The starting design is a 67-residue helical minibinder directed at a pentapeptide repeat-containing protein from Limnoraphis robusta.

Target: MRANLIRADLRSADLRSADLSGADLIRADLRSANLRSADLSGAYLRSADLSGANLGGADLRSADLSGADLSDIRWDNDTKWSNVVGLEEAYNVPEELKQQSGI

Starting binder: PSEIQREINRLAREFERLKRSGGSAEELERVAESLLDLLERARGNPRLVSQIAYLIIRVSKQKKKNQ

Backbone model:
């Protein structure tokens, strides 16, 4: 069982260090949310809007980003991207992240 | 405190009561549903949205434990 945040309006929410592992965030509005150091491992982020979100230090391992909007996200060397699903189907993926991920 | 803040506090107390009493997954689900409704009402207020989101996460984890 996982947190149900489908289509939740989380714009500009302070979610630093939040445990969102396995959370259902399908179509959630996360524009400009502060997700620093949040655990998003295995989260379902299909079609979520992450535009302008701060993912510094966040754990996105095995998260599903299919159809997510990644415009202007911030991230750093501590952000974990391994085994992300659907990054090739995400929108506006930063160029450096594409190169790092081989897409 | 605002009306939304009072509802957050009420739902947090209900959650803590259910947690201590071993409340059912169904009872916890009703708390989660109330929090989702409150989340929509808090639209545009990031401080309230953050509080509600953290509480939703805690309730969901407890519901999983109680299943």
């Amino acid at each position: 069982m996982r947190a149900n945040l489908i289509r939740a309006d989380l714009r500009s929410a302070d979610l630093r260090s939040a445990d969102l592992s396995g959370a259902d965030l399908i179509r959630a509005d996360l524009r400009s949310a502060n997700l620093r150091s949040a655990d998003l491992s295995g989260a379902y982020l299909r079609s979520a809007d992450l535009s302008g979100a701060n993912l510094g230090g966040a754990d996105l391992r095995s998260a599903d980003l299919s159809g997510a909007d990644l415009s202007d996200i911030r991230w750093d060397n501590d952000t974990k991207w391994s085994n992300v699903v659907g990054l090739e189907e995400a929108y506006n993926v930063p160029e450096e992240l594409k190169q790092q991920s081989g897409i | 405190p605002s009306e939304i803040q009072r509802e957050i506090n009420r739902l947090a107390r209900e959650f803590e009561r259910l947690k201590r009493s071993g409340g059912s997954a169904e009872e916890l689900e009703r708390v989660a549903e109330s929090l989702l409704d409150l989340l929509e009402r808090a639209r545009g207020n990031p401080r309230l949205v953050s509080q509600i989101a953290y509480l939703i996460i805690r309730v969901s984890k407890q519901k999983k434990k109680n299943q």

The binder lays its third helix along loops at the target's N-terminal end. Binder residues Val49, Tyr54, Ile56 and Ile57 meet the target's Leu10, Leu15, Leu5 and Leu20, respectively, while binder Arg43 and Lys61 form salt bridges with target Asp9 and Asp19. All structures and outcomes here come from computation, with nothing measured in an assay. Each mutant carries one edit to the template, the best design up to that point.

## Mutant 1: L36V

The L36V variant is predicted to perform on par with the template. Leu36, on the binder's second helix, only grazes target Asn4, and the shorter valine does the same, so little seems to be at stake.

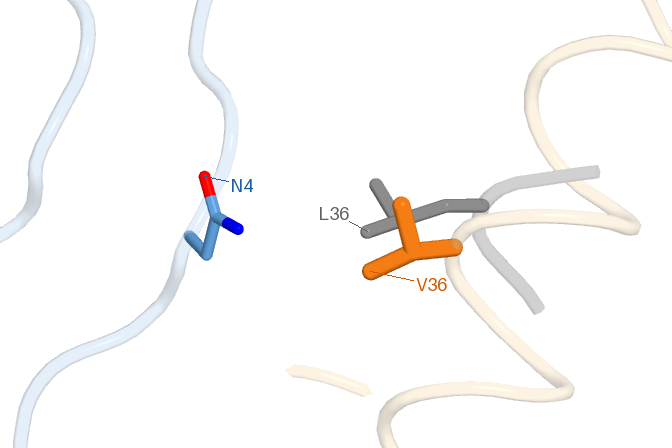
L36V beside target Asn4, with the old side chain gray, the new one orange and target residues blue. These views use one predicted model apiece and draw its polar contacts as dashes; the description keeps to bonds found in a majority of the models.

## Mutant 2: Y54R

Edited by Y54R, the binder is expected to bind much more strongly. Tyr54, in the third helix, rests against target Leu15 and Ala18 and hydrogen-bonds to the Arg16 backbone. Arginine gives up Ala18 but keeps the others, adding a salt bridge and a backbone hydrogen bond with target Asp14. The gain probably comes from a stem that still covers leucine and a positive tip that answers the acid. This mutant becomes the template.

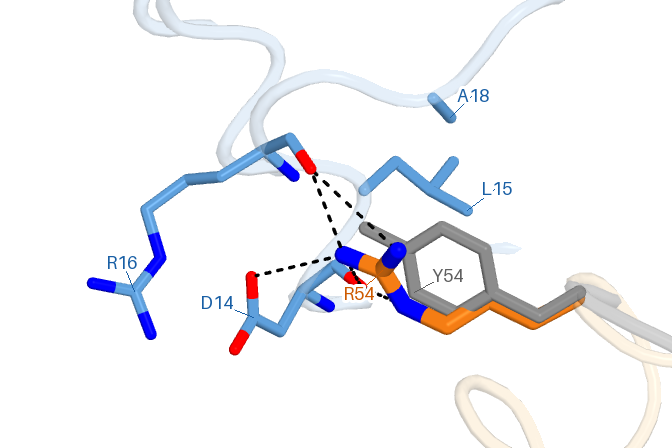
Y54R with target Asp14, Leu15, Arg16 and Ala18.

## Mutant 3: A53L

A53L is predicted to reduce affinity sharply. Ala53, in the third helix, lightly touches target Leu10 and Leu15; leucine presses against both and reaches Leu5. Binder Ile57 gains contact with target Asp19, but Ile56 loses Leu5. The chemistry matches, yet leucine may be bulky enough to displace its neighbor.

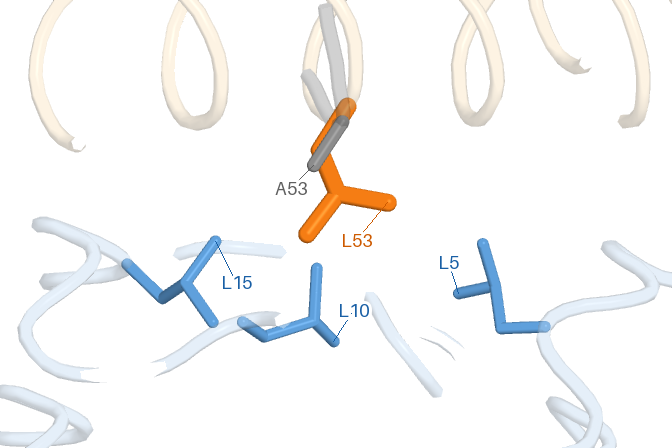
A53L with target Leu5, Leu10 and Leu15.

## Mutant 4: R43L

Swap in R43L and the modelled binder ends up far weaker. Arg43, in the loop before the third helix, forms a salt bridge with target Asp9 while lying near the like-charged Arg11. Leucine still touches Asp9 but cannot pair with its charge. The bridge appears to be worth much more than relief from the repulsion.

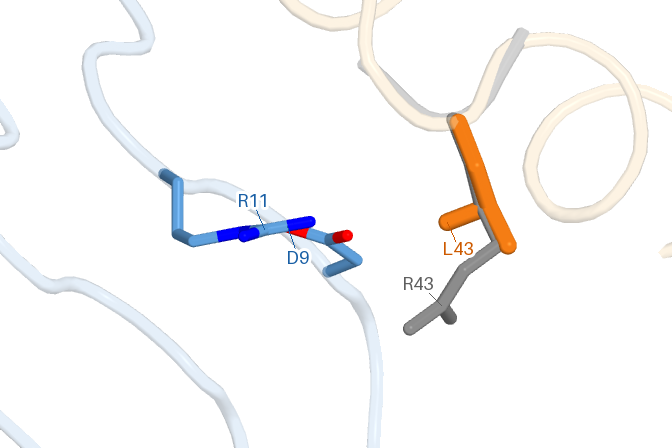
R43L with target Asp9 and Arg11.

## Mutant 5: I56D

Applied to the template, I56D strongly disfavors predicted binding. Ile56 sits against target Leu5, whereas aspartate only skims Ala3, Asn4 and Leu5. The edit removes a hydrophobic contact and probably leaves a carboxylate partly shielded from water without a partner.

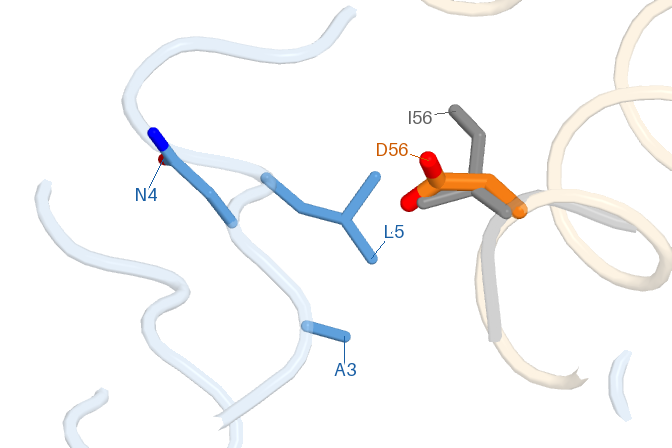
I56D with target Ala3, Asn4 and Leu5.

## Mutant 6: S60D

With S60D, binding is expected to decrease. Ser60, farther along the third helix, touches target Ala3. Aspartate keeps that contact and adds a hydrogen bond to the Asn4 backbone. The contacts alone do not explain the loss, though stripping water from a charged group may cost more than the bond returns.

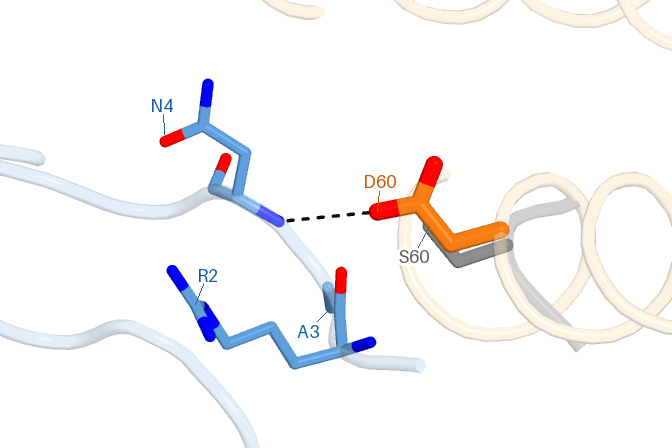
S60D with target Arg2, Ala3 and Asn4.

## Mutant 7: I57E

The I57E variant is predicted to perform far worse than the template. Binder Ile57 lies against target Leu20; glutamate leaves that leucine and comes up against Asp19. Lost hydrophobic contact and repulsion between acids probably compound each other.

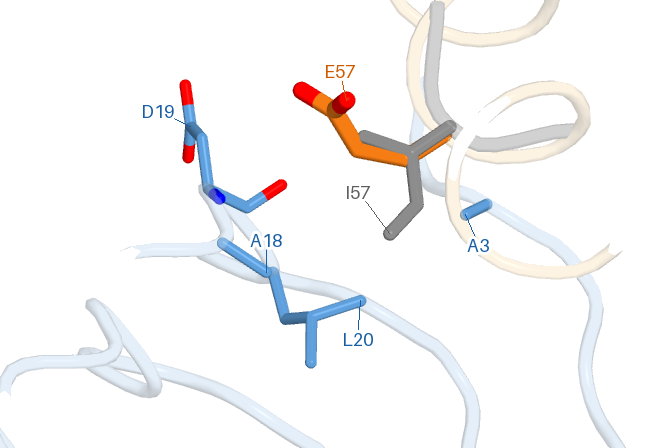
I57E with target Ala3, Ala18, Asp19 and Leu20.

## Mutant 8: G44T

Edited by G44T, the binder is expected to bind much less strongly. Gly44, in the binder's loop, just brushes target Asp9. Threonine makes no lasting contact, and neighboring Arg43 loses its salt bridge with Asp9. Glycine allows backbone angles that a branched residue resists, so it may shape the loop that aims the arginine.

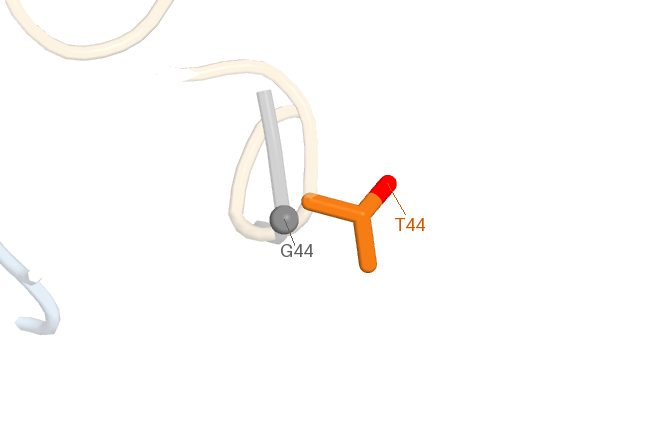
G44T, with no target residue near enough to be drawn.

## Mutant 9: V49L

V49L is predicted to lower affinity. Both valine and leucine at this early position in the third helix nestle against target Leu10. The unchanged contact offers no explanation, although the longer side chain may fit less comfortably.

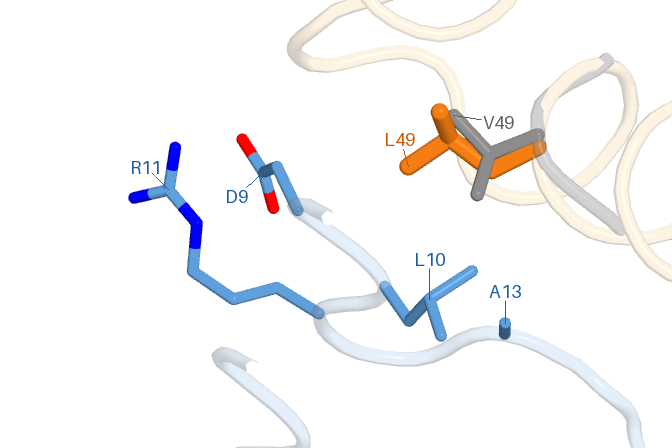
V49L with target Asp9, Leu10, Arg11 and Ala13.

## Mutant 10: L39M

Swap in L39M and modelled binding stays much like the template's. Leu39, on the second helix, grazes target Leu5 and Ala8; methionine also brushes Leu10. Elsewhere, binder Ser60 gains a hydrogen bond to the target's Ala3 backbone, and Lys63 replaces Lys64 against target Met1. A flexible hydrophobe of similar size seems to serve equally well, and the template is retained.

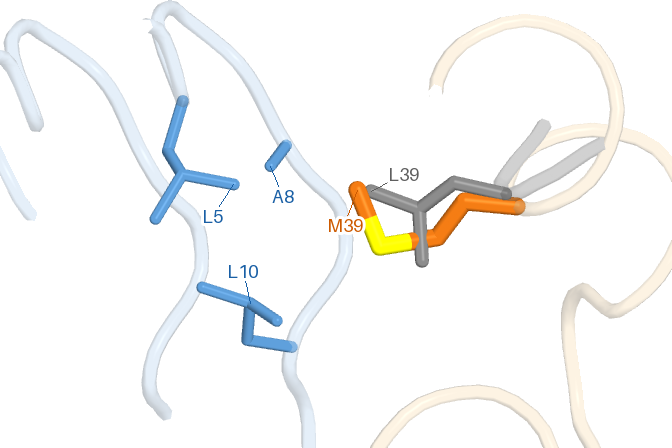
L39M with target Leu5, Ala8 and Leu10.

## Mutant 11: S50I

Applied to the template, S50I heavily disfavors predicted binding. Ser50, in the third helix, sits against target Asp14 and hydrogen-bonds to its backbone. With isoleucine the complex cannot be modelled reliably, so the new contacts are unknown. A branched side chain may be too large for so close an approach.

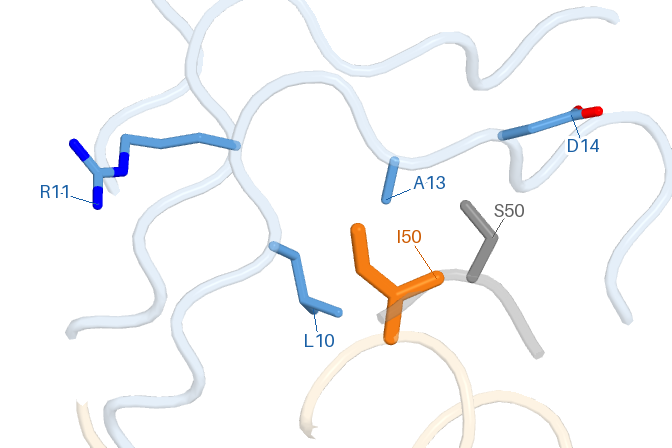
S50I with target Leu10, Arg11, Ala13 and Asp14.

## Mutant 12: R54M

With R54M, binding is expected to fall below the template's. Methionine keeps target Leu15 and picks up Ala18, but loses the Asp14 salt bridge and the hydrogen bonds to the Asp14 and Arg16 backbone. It seems to replace arginine's nonpolar stem while supplying nothing for the tip.

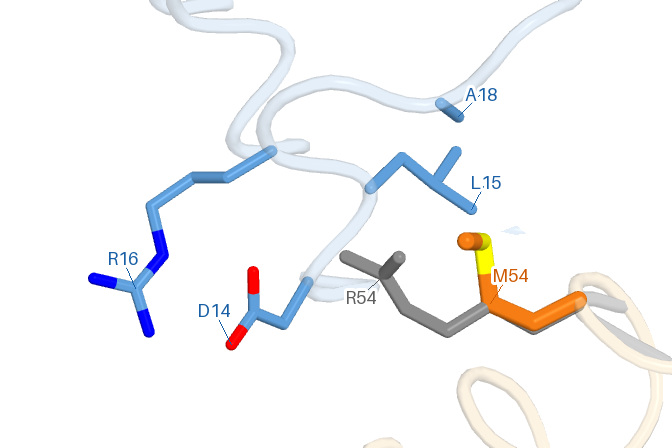
R54M with target Asp14, Leu15, Arg16 and Ala18.

## Mutant 13: S50R

The S50R variant is predicted to perform far worse than the template. Arginine could in principle pair with target Asp14, whose backbone Ser50 binds, but no trustworthy placement of the binder emerges. As with isoleucine, crowding is the likely cause.

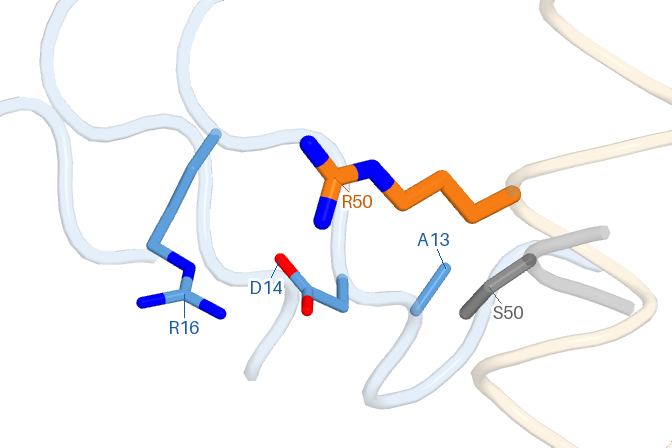
S50R with target Ala13, Asp14 and Arg16.

## Mutant 14: R54V

Edited by R54V, the binder is expected to bind much less strongly. Valine only skims target Asp14, losing arginine's polar bonds and also the Leu15 contact that methionine keeps. A new hydrogen bond from binder Ser60 to the target's Ala3 backbone does not compensate. Reach appears to matter here alongside charge.

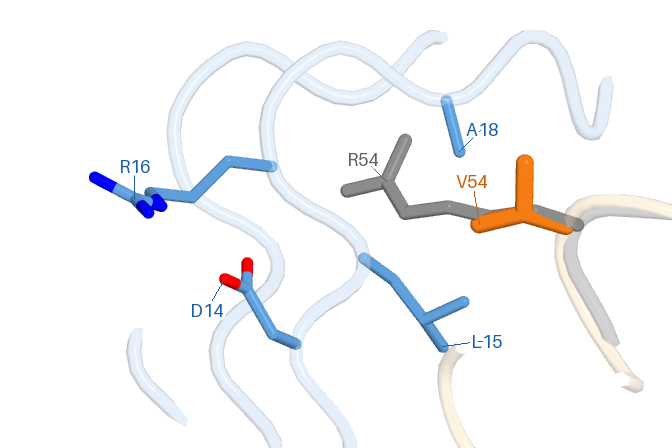
R54V with target Asp14, Leu15, Arg16 and Ala18.

## Mutant 15: S50G

S50G is predicted to be affinity-neutral. Glycine loses serine's hydrogen bond and lightly touches target Ala13, Asp14 and Leu15. Binder Pro46 and Val49 now meet Ala13, and Pro46 forms a backbone-to-backbone hydrogen bond with Asp14. Against this, binder Arg54 loses its salt bridge to Asp14 and Lys64 leaves target Met1. These shifts apparently balance, suggesting that smallness matters more here than the hydroxyl. The template keeps serine.

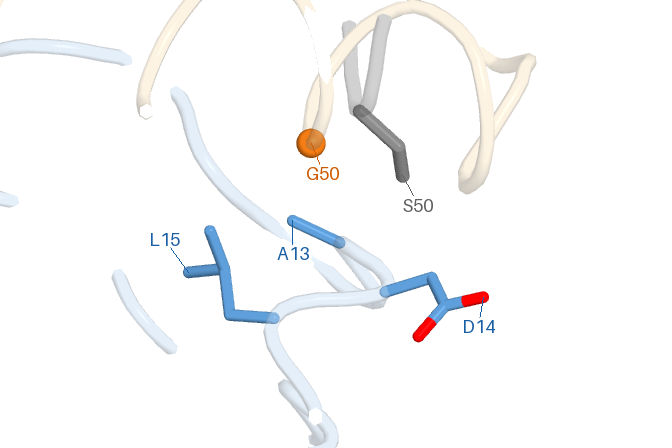
S50G with target Ala13, Asp14 and Leu15.

## Mutant 16: A53V

Swap in A53V and the modelled binder ends up stronger. Where alanine only grazes target Leu10 and Leu15, valine settles against Leu5 and Leu15, and binder Ile57 gains contact with target Asp19. The leucine mutant makes these contacts too, but costs Ile56 its hold on Leu5. Valine appears to fill the space without that crowding, and this mutant becomes the template.

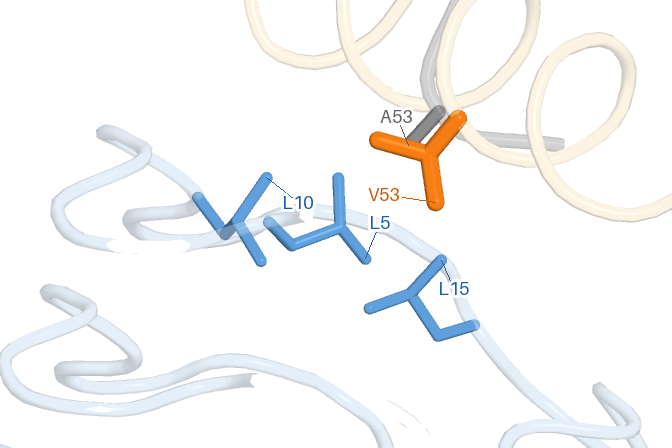
A53V with target Leu5, Leu10 and Leu15.

## Mutant 17: L39Y

Applied to the new template, L39Y strongly disfavors predicted binding. In place of leucine's light touch on target Leu5 and Ala8, tyrosine leans on Ala8 and hydrogen-bonds to the Asp9 backbone. However, binder Arg43 loses Asp9, salt bridge included, and Leu36 loses its contact with target Asn4. Unlike methionine, the rigid ring seems to make room at its neighbors' expense.

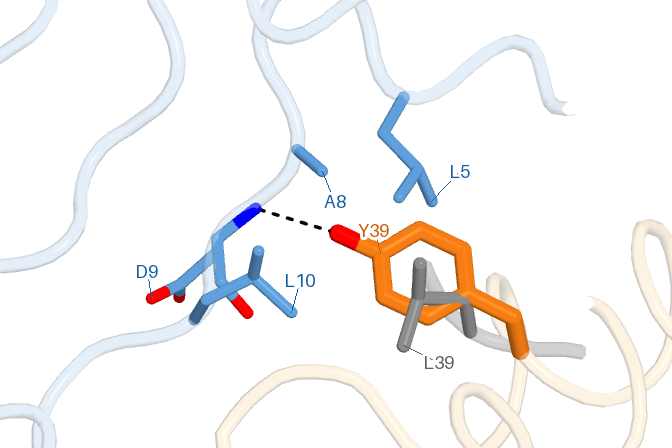
L39Y with target Leu5, Ala8, Asp9 and Leu10.

## What the target asks of a binder

The best design carries Y54R and A53V. It is predicted to bind far better than the starting design, with a confidently modelled interface.

Final binder: PSEIQREINRLAREFERLKRSGGSAEELERVAESLLDLLERARGNPRLVSQIVRLIIRVSKQKKKNQ

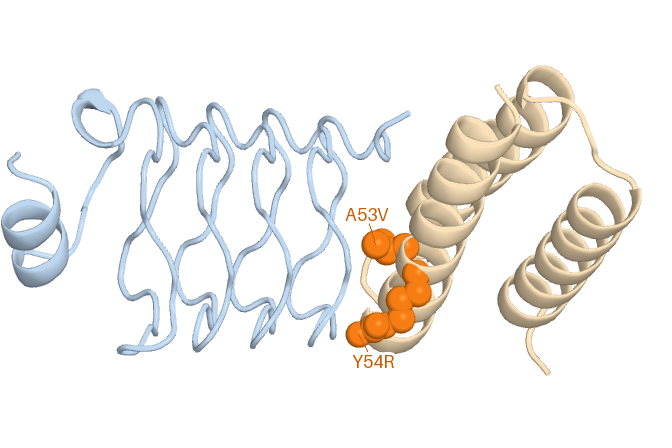
The final complex, with the target pale blue, the binder pale orange and the side chains that differ from the start as orange spheres.

The predictions favor closely fitted hydrophobes over the target's Leu5, Leu10, Leu15 and Leu20: valine at binder positions 49 and 53, and isoleucine at 56 and 57. They also favor positive partners for the target's aspartates. Binder Arg54 reaches Asp14 while covering Leu15, and Arg43 pairs with Asp9, apparently helped by Gly44. Binder Lys61 pairs with Asp19, though no mutant tests it. Position 50 should stay small, as serine or glycine, while the peripheral positions 36 and 39 tolerate conservative changes.

The predictions disfavor acids at binder positions 56, 57 and 60, leucine at 49 or 53, bulk at 50 and tyrosine at 39. An added contact is not enough in itself, especially when it disturbs a neighbor's hold on the target.